# An antibody Fv against a DUF465 domain-containing protein

The target is a DUF465 domain-containing protein from Rhodobacterales: MSHVPHELADEFPHAGPALHELRQTNTHAARLMDEYHEINRTLHRVETNVEPMCDVEALRLRKMRMTLKDEIARLLRDHAPA

The starting antibody Fv, numbered sequentially along each chain: VH: QVQLVQSGAEVKKPGSSVKVSCKASGGTLSGYAISWVRQAPGQGLEWMGGIIPEFDNINYAQKFQGRVTITADESTSTAYMELSSLRSEDTAVYYCARYGFLERLKLSYVWGKGTTVTVSS VL: QSVLTQPPSVSAAPGQKVTISCSGSSSNMEGKYVSWYQQLPGTAPKLLIYDNNNRASGIPDRFSGSKSGTSATLGITGLQTGDEADYYCGTGEGLLTLTGVFGGGTKLTVL

Co-folded model of the target and the binder:
């Protein structure tokens, strides 16, 4: 079983408890994390040659993943007291 | 506040196609998804599909797969829905709705006023 | 695919509370996010509640939503005559599909 790169735990090391709490207390954040996971799983299948995808579409998905990561990062910062 | 301005009513014959436009007047499509929902006379709401224009990420309801094409033009802040092979059952009001999915856009969800499409022979 | 079940109608007097239920199969409800819409006669729907329990912008706190298992509930307190409308639940997932399946609608009458 290969490691799936770009999981939220990998992108935010040491933030596991905060990610968990954010998910439990903010349903909007939970929805963003679910979408991140689905896109990341799709990109992993593409990158390991399990699912065909053209380069343009893969780049669009990578851009979407990055946008979601940035938004989750902002929500993590706002979750903790200033 | 943004308004979604939809194209005007259409009367179509069976077997033809219709293309409805939805312009985000006073707004943008970046950071938003656009959904298309229809409502036949006296009936409930039915989701047809949606697009995230920034990423050209598109999903169609299975019922409409193969007959619906959803597109968008970010430069004009306009989304389009085209439904082909029209039947009398496609007579409905067609709504677009814009959903903000980023926190900075604070969950703005706005509906257009609808476009009446009548399919009659 | 299964339809979300709502009561066809509910009624209550001004000032009272009403609840509107929405239930469905596991495939339509579990792991999905519930939204609620108000449709006044002759108008486009308006979002009331998204992501199970979040009020849309400008929606007063007398509107509330909850979800448990395969069931969701819209609560309306302090009923006003202006609340007479059709109310729809819906479920969706991901960013594209805020609502991909709608319930059949509930007509609220304020008597």
């Amino acid at each position: 079983m290969s490691h799936v790169p770009h999981e939220l735990a990998d992108e935010f090391p040491h933030a596991g408890p905060a990610l968990h709490e954010l998910r439990q207390t903010n349903t909007h954040a939970a929805r963003l994390m679910d979408e991140y996971h689905e896109i990341n799983r799709t990109l992993h299948r593409v990158e390991t040659n399990v699912e065909p995808m053209c380069d343009v579409e893969a780049l669009r998905l990578r851009k979407m993943r990055m946008t979601l990561k940035d938004e989750i990062a902002r929500l993590l910062r706002d979750h903790a007291p200033a | 506040q943004v308004q979604l301005v939809q194209s005007g009513a259409e009367v179509k014959k069976p077997g033809s196609s219709v293309k409805v436009s939805c312009k985000a007047s006073g707004g943008t499509l970046s950071g938003y998804a656009i959904s298309w929902v229809r409502q036949a006379p006296g009936q409930g709401l039915e989701w047809m599909g949606g697009i995230i224009p920034e990423f050209d990420n598109i999903n169609y309801a299975q019922k409409f797969q193969g007959r619906v094409t959803i597109t968008a033009d970010e430069s004009t802040s306009t989304a389009y829905m085209e439904l082909s092979s029209l039947r009398s059952e496609d007579t409905a009001v067609y709504y677009c709705a814009r959903y903000g999915f980023l926190e900075r856009l604070k969950l703005s969800y706005v509906w257009g006023k609808g476009t009446t499409v009548t399919v009659s022979s | 695919q299964s339809v979300l079940t709502q009561p066809p109608s509910v009624s209550a007097a001004p000032g009272q509370k009403v609840t509107i239920s929405c239930s469905g199969s596991s495939s339509n409800m579990e792991g999905k996010y519930v939204s609620w819409y108000q449709q006044l006669p002759g108008t486009a729907p308006k979002l009331l509640i998204y992501d199970n329990n979040n009020r849309a912008s400008g929606i007063p706190d007398r509107f509330s939503g909850s979800k448990s298992g395969t069931s969701a509930t819209l609560g309306i307190t302090g009923l006003q005559t202006g609340d007479e409308a059709d109310y729809y639940c819906g479920t969706g997932e991901g960013l594209l599909t805020l609502t991909g399946v709608f319930g059949g609608g509930t007509k609220l009458t304020v008597l």

All structures and binding effects here are computed predictions, and none has been measured.

## CDR-H3 and the light-chain loops

What happens when heavy-chain L102V in CDR-H3 is combined with light-chain Y33V in CDR-L1? The starting design cannot be placed reliably on the target, so neither old residue has known partners. Predicted affinity is lower. Both side chains shrink, but the variant's placement is also uncertain, so contacts offer no explanation.

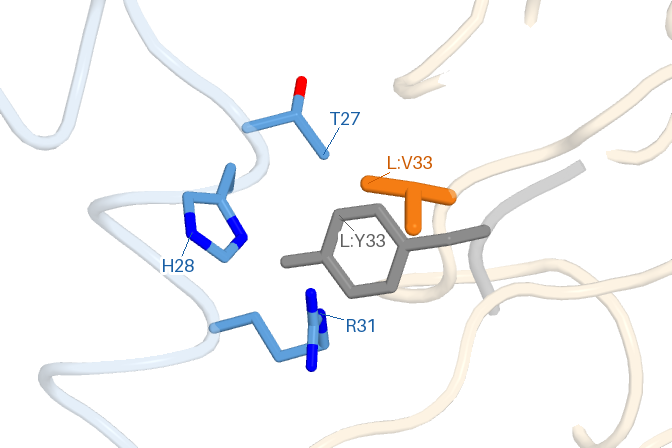
Light-chain Y33V near target T27, H28 and R31, with the two designs superimposed and the old side chain in gray, the new one in orange and the target's residues in blue. These views use one predicted model apiece and draw its polar contacts as dashes; only those that persist from model to model count as bonds in the text.

How does the starting design respond to heavy-chain Y99F with light-chain Y33A and E93G, again at positions with no established contacts? This variant also has lower predicted affinity. It gives up a hydroxyl, an aromatic ring and a negative charge, and without a dependable pose we cannot say which matters.

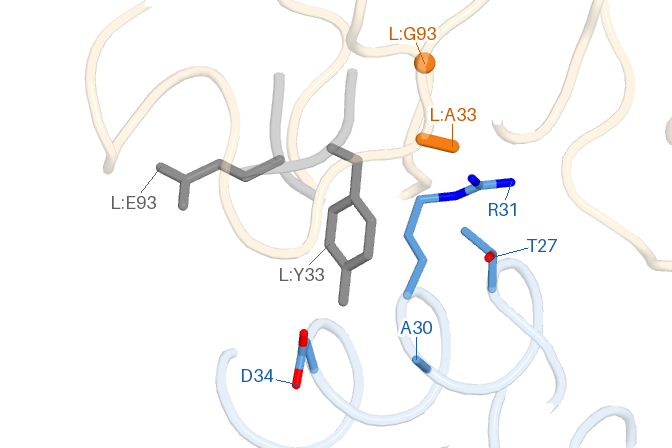
Light-chain Y33A and E93G with target T27, A30, R31 and D34.

What about heavy-chain F101R alone, exchanging a CDR-H3 ring of unknown role for a long, positive side chain? Predicted affinity falls. The loss belongs to this mutation, although the binding geometry is too uncertain to show why.

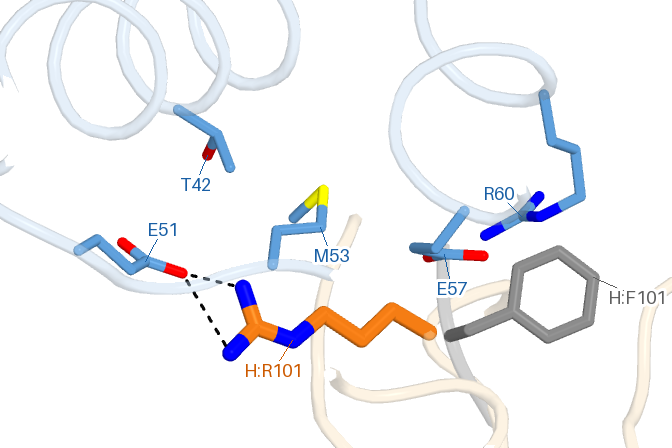
Heavy-chain F101R near target T42, E57 and R60, with the two designs superimposed.

## CDR-H2 and CDR-L3

Suppose heavy-chain N57K in CDR-H2 comes with light-chain G92S in CDR-L3, neither old residue having a defined partner: what follows? Predicted affinity is higher, and with both mutations this becomes the best design so far. The Fv now has a credible position on the target's helices. Heavy-chain K57 lies against target M64, while light-chain S92 makes no lasting contact. Lysine's long hydrocarbon stem plausibly suits methionine, but the two mutations cannot be credited separately.

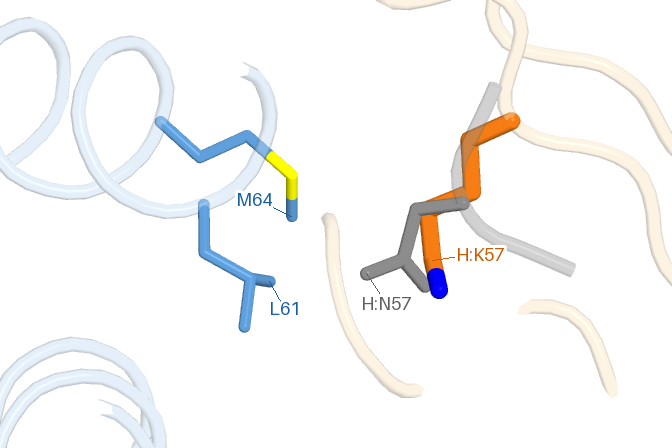
Heavy-chain N57K with target L61 and M64.

In this design, light-chain Y33 rests against target T27, A30 and R31 and hydrogen-bonds to D34. Light-chain L95 touches target M64 and L68 and makes a backbone hydrogen bond to E35. What do light-chain Y33I and L95F do together? Predicted affinity is much lower, and the pose becomes uncertain. Isoleucine cannot replace tyrosine's hydrogen bond, and phenylalanine may be too bulky for the leucine's place. Either could be responsible.

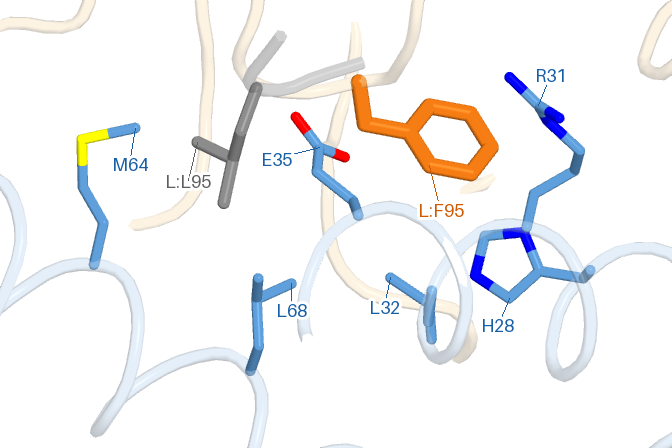
Light-chain L95F with target L32, E35, M64 and L68.

Heavy-chain F55 lies across target R60, K63, M64 and T67, with a backbone hydrogen bond to R60. Light-chain L96 meets target E35, E38 and I39, with a backbone hydrogen bond to E35. How does heavy-chain F55H with light-chain L96K fare? Predicted affinity drops sharply, leaving no reliable pose. Lysine might seem a match for the glutamates, but both mutations make hydrophobic side chains more polar. Even charged target residues have hydrocarbon stems, and covering those may be what counts here.

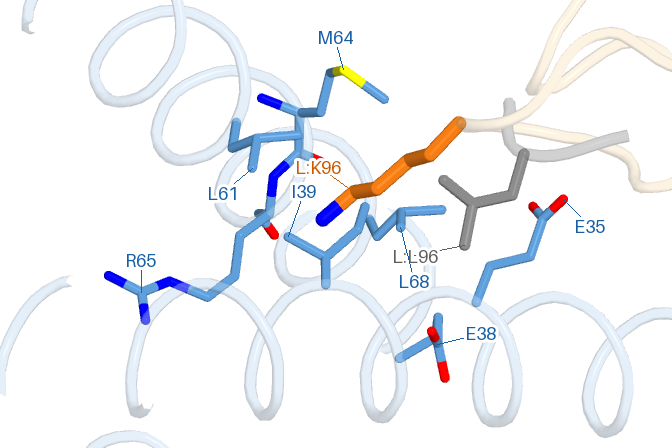
Light-chain L96K with target E35, E38, I39 and L61, with the two designs superimposed.

## Around target R31 and E71

Light-chain Y33 still lies by target T27, A30, R31 and D34, while light-chain G94 only grazes R31 and E35. What comes of light-chain Y33G with G94P? The result is lower predicted affinity and no trustworthy placement. Glycine removes the tyrosine side chain entirely, while proline restricts a flexible stretch of backbone, and either might unsettle the interface.

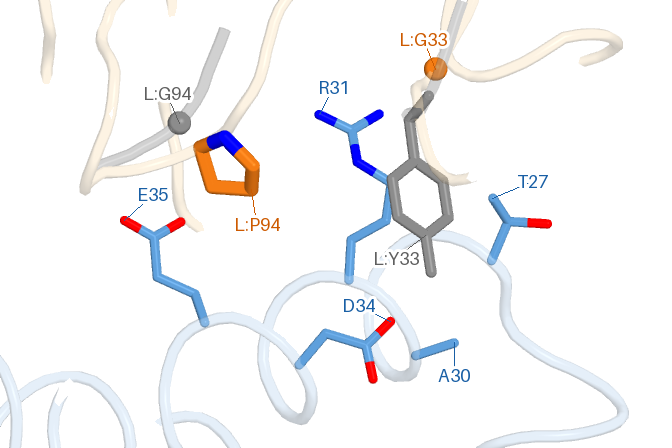
Light-chain Y33G and G94P with target T27, A30, R31, D34 and E35.

What if light-chain Y33L puts a leucine at that same site, while heavy-chain E103Y alters a residue with a backbone hydrogen bond to target E71? Predicted affinity is again lower, and the new contacts cannot be assigned. Every variant that replaces light-chain Y33 has now lost ground, which suggests that its ring and hydroxyl are useful. Each carries another mutation too, so the case is circumstantial.

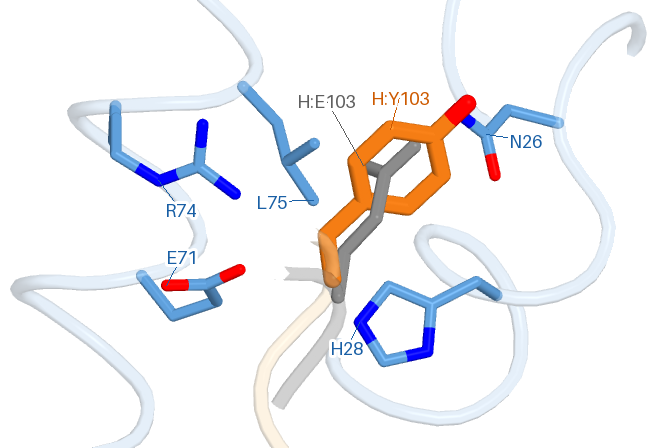
Heavy-chain E103Y with target H28, E71, R74 and L75.

Light-chain D51 in CDR-L2 forms a salt bridge with target R31, hydrogen-bonds to H28, lies against both, and makes a backbone hydrogen bond to T27. What is the effect of light-chain D51Y alone? Predicted affinity is far lower, and the pose is no longer dependable. A small acid suits a site beside arginine and histidine. Tyrosine probably fails there because it lacks the charge and needs more room.

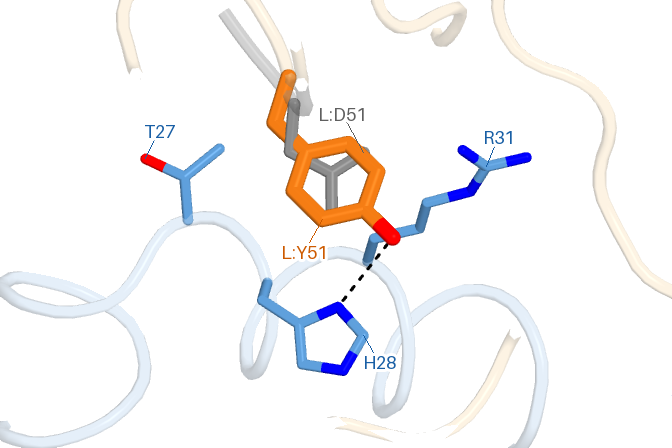
Light-chain D51Y with target T27, H28 and R31.

## CDR-H3 and CDR-L3

Heavy-chain L102 touches target T67, and light-chain E93 just brushes target R31. Where do heavy-chain L102K and light-chain E93P take the design? Predicted affinity rises, and both are kept in the best design so far. Heavy-chain K102 lies against target E71, a reasonable neighbor for a positive side chain, though no salt bridge is seen. Light-chain P93 makes a backbone hydrogen bond to R31. Proline may hold the loop in a shape that offers a carbonyl to the arginine, but each mutation's share is unknown.

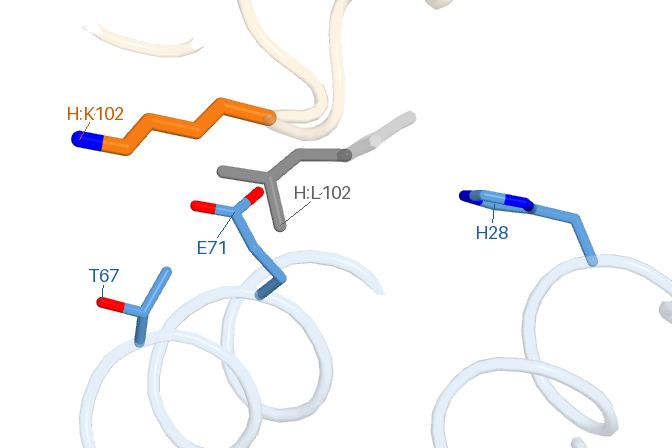
Heavy-chain L102K with target H28, T67 and E71.

What happens with aspartates at heavy-chain Y99, which has no steady contact, and light-chain G94, at the fringe of target R31 and E35? With Y99D and G94D, predicted affinity is lower. Heavy-chain D99 does form a salt bridge with R31, while light-chain D94 sits just within reach of E35. Repulsion between those acids, or loss of the tyrosine ring, may outweigh the new pairing. A salt bridge alone does not guarantee a gain.

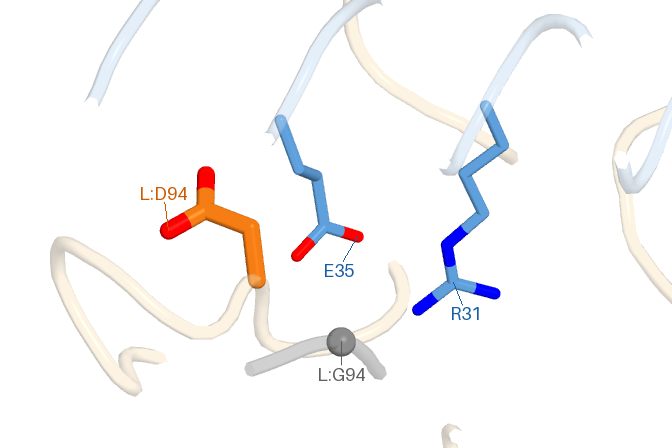
Light-chain G94D with target R31 and E35.

Heavy-chain K102 lies against target E71, and light-chain S92 now skims target R31. What if heavy-chain K102L and light-chain S92G restore the starting residues? Predicted affinity falls steeply. Heavy-chain L102 still touches E71, and light-chain G92 has no steady partner. Elsewhere, heavy-chain F55 loses its packing against target R60, light-chain L95 loses L68, and light-chain L96 gives up E38 while gaining M64. The interface seems to shift, perhaps because leucine cannot complement the glutamate's charge, though the glycine may contribute.

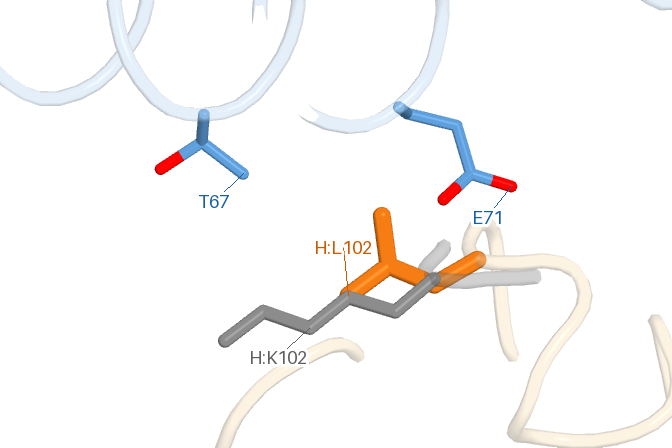
Heavy-chain K102L with target T67 and E71.

What does light-chain G94S do by itself, at that position on the edge of target R31 and E35? It gives higher predicted affinity and joins the best design so far. The serine only lightly touches target E35 and E38, so contacts explain little. A small, neutral side chain may steady the loop without proline's constraint or aspartate's charge, both of which appeared here in variants that fared worse.

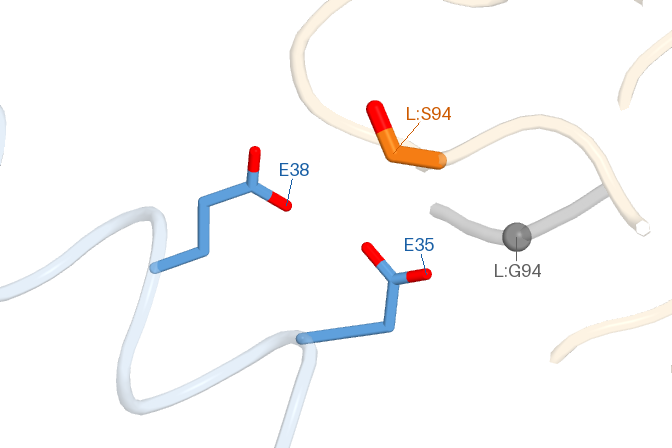
Light-chain G94S with target E35 and E38, with the two designs superimposed.

Heavy-chain A33 in CDR-H1 has no lasting target contact. Heavy-chain L107 lies against target R31 and makes a backbone hydrogen bond to it, and light-chain S92 now hydrogen-bonds to R31 too. How do heavy-chain A33V and L107I fare with light-chain S92G? Predicted affinity is higher, and all three are carried forward.

Heavy-chain V33 still has no steady partner, heavy-chain I107 meets target H28, and light-chain G92 makes a backbone hydrogen bond to R31. Heavy-chain Y99 now rests against R31 and hydrogen-bonds to it, and light-chain N54 gains a hydrogen bond to target T27. The loops appear to settle differently around the arginine, with no single mutation shown to be the cause. Since S92G also appeared in a steep loss, its effect may depend on its company.

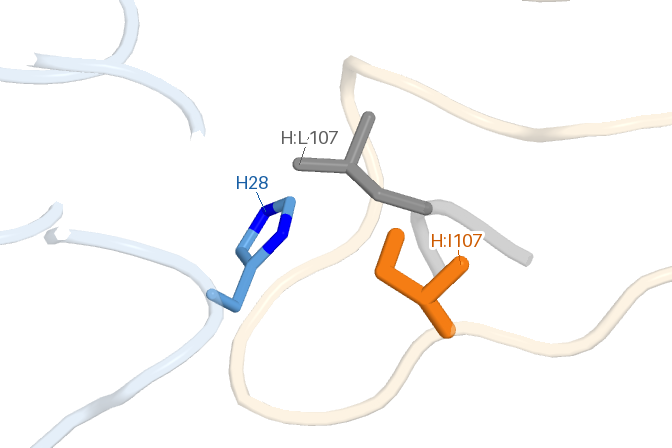
Heavy-chain L107I with target H28, with the two designs superimposed.

## The heavy-chain loops

Heavy-chain K57 now forms a salt bridge with target E57 and lies along R60 and M64, whereas heavy-chain L105 has no steady contact. What follows from heavy-chain K57Q and L105N? Predicted affinity is much lower, and the Fv can no longer be placed with confidence. Neutral glutamine cannot keep the salt bridge, which is a likely cost. The leucine may also have supported the shape of CDR-H3.

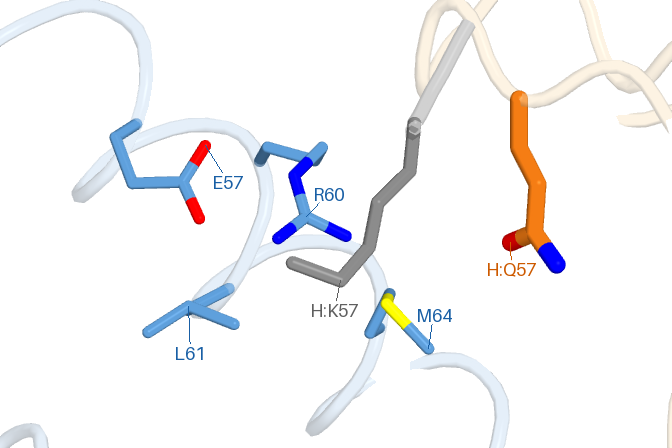
Heavy-chain K57Q with target E57, R60, L61 and M64.

Heavy-chain R104 sits close to another positive charge, target R74. What does heavy-chain R104K change? Predicted affinity is about the same, so the arginine stays. The lysine makes no persistent contact, which suggests that the nearby like charge costs little, or that any relief is offset elsewhere.

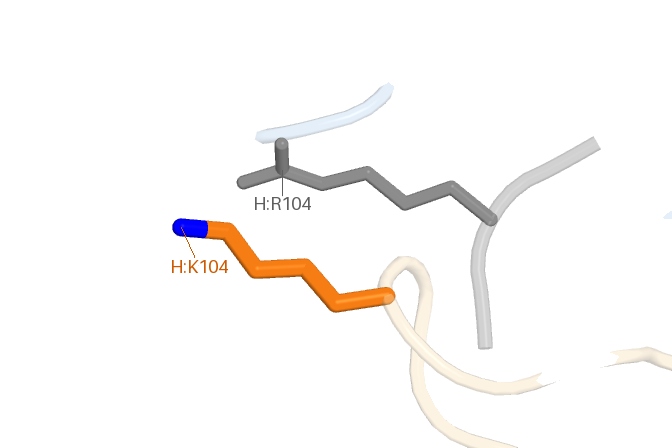
Heavy-chain R104K with the two designs superimposed and no target residue close enough to be drawn.

## The whole interface

The best design overall carries heavy-chain A33V, N57K, L102K and L107I with light-chain E93P and G94S, and light-chain 92 is back to glycine. Its predicted affinity is far higher than that of the starting design, and its interface is modelled with confidence.

Its sequence is: VH: QVQLVQSGAEVKKPGSSVKVSCKASGGTLSGYVISWVRQAPGQGLEWMGGIIPEFDKINYAQKFQGRVTITADESTSTAYMELSSLRSEDTAVYYCARYGFKERLKISYVWGKGTTVTVSS VL: QSVLTQPPSVSAAPGQKVTISCSGSSSNMEGKYVSWYQQLPGTAPKLLIYDNNNRASGIPDRFSGSKSGTSATLGITGLQTGDEADYYCGTGPSLLTLTGVFGGGTKLTVL

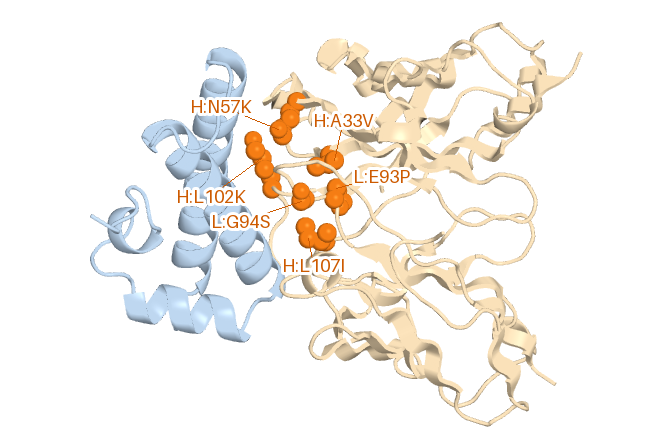
The whole final complex, with the target in pale blue, the binder in pale orange and the side chains that differ from the start as orange spheres.

What, then, does this target want from a binder? The predictions favor surrounding target R31 with an acid at light-chain 51, hydrogen bonds from the backbone of light-chain G92 and P93, and tyrosines at heavy-chain 99 and light-chain 33, the latter also bonding to target D34. Nearby, heavy-chain I107 covers target H28 and light-chain N54 hydrogen-bonds to T27.

They also favor hydrophobic side chains along the helices: phenylalanine at heavy-chain 55 against target R60, K63, M64 and T67, leucine at light-chain 95 against E35 and L68, and leucine at light-chain 96 against E38, I39 and L61. Lysines at heavy-chain 57 and 102 suit target E57 and E71, and a small, neutral serine suits light-chain 94.

The clearest mutations to avoid, each tested alone, are light-chain D51Y and heavy-chain F101R. With less certainty, because the mutations came in combinations, the predictions argue against removing the tyrosines or the lysine charges, making heavy-chain 55 or light-chain 96 polar, enlarging light-chain 95, and placing an acid or proline at light-chain 94.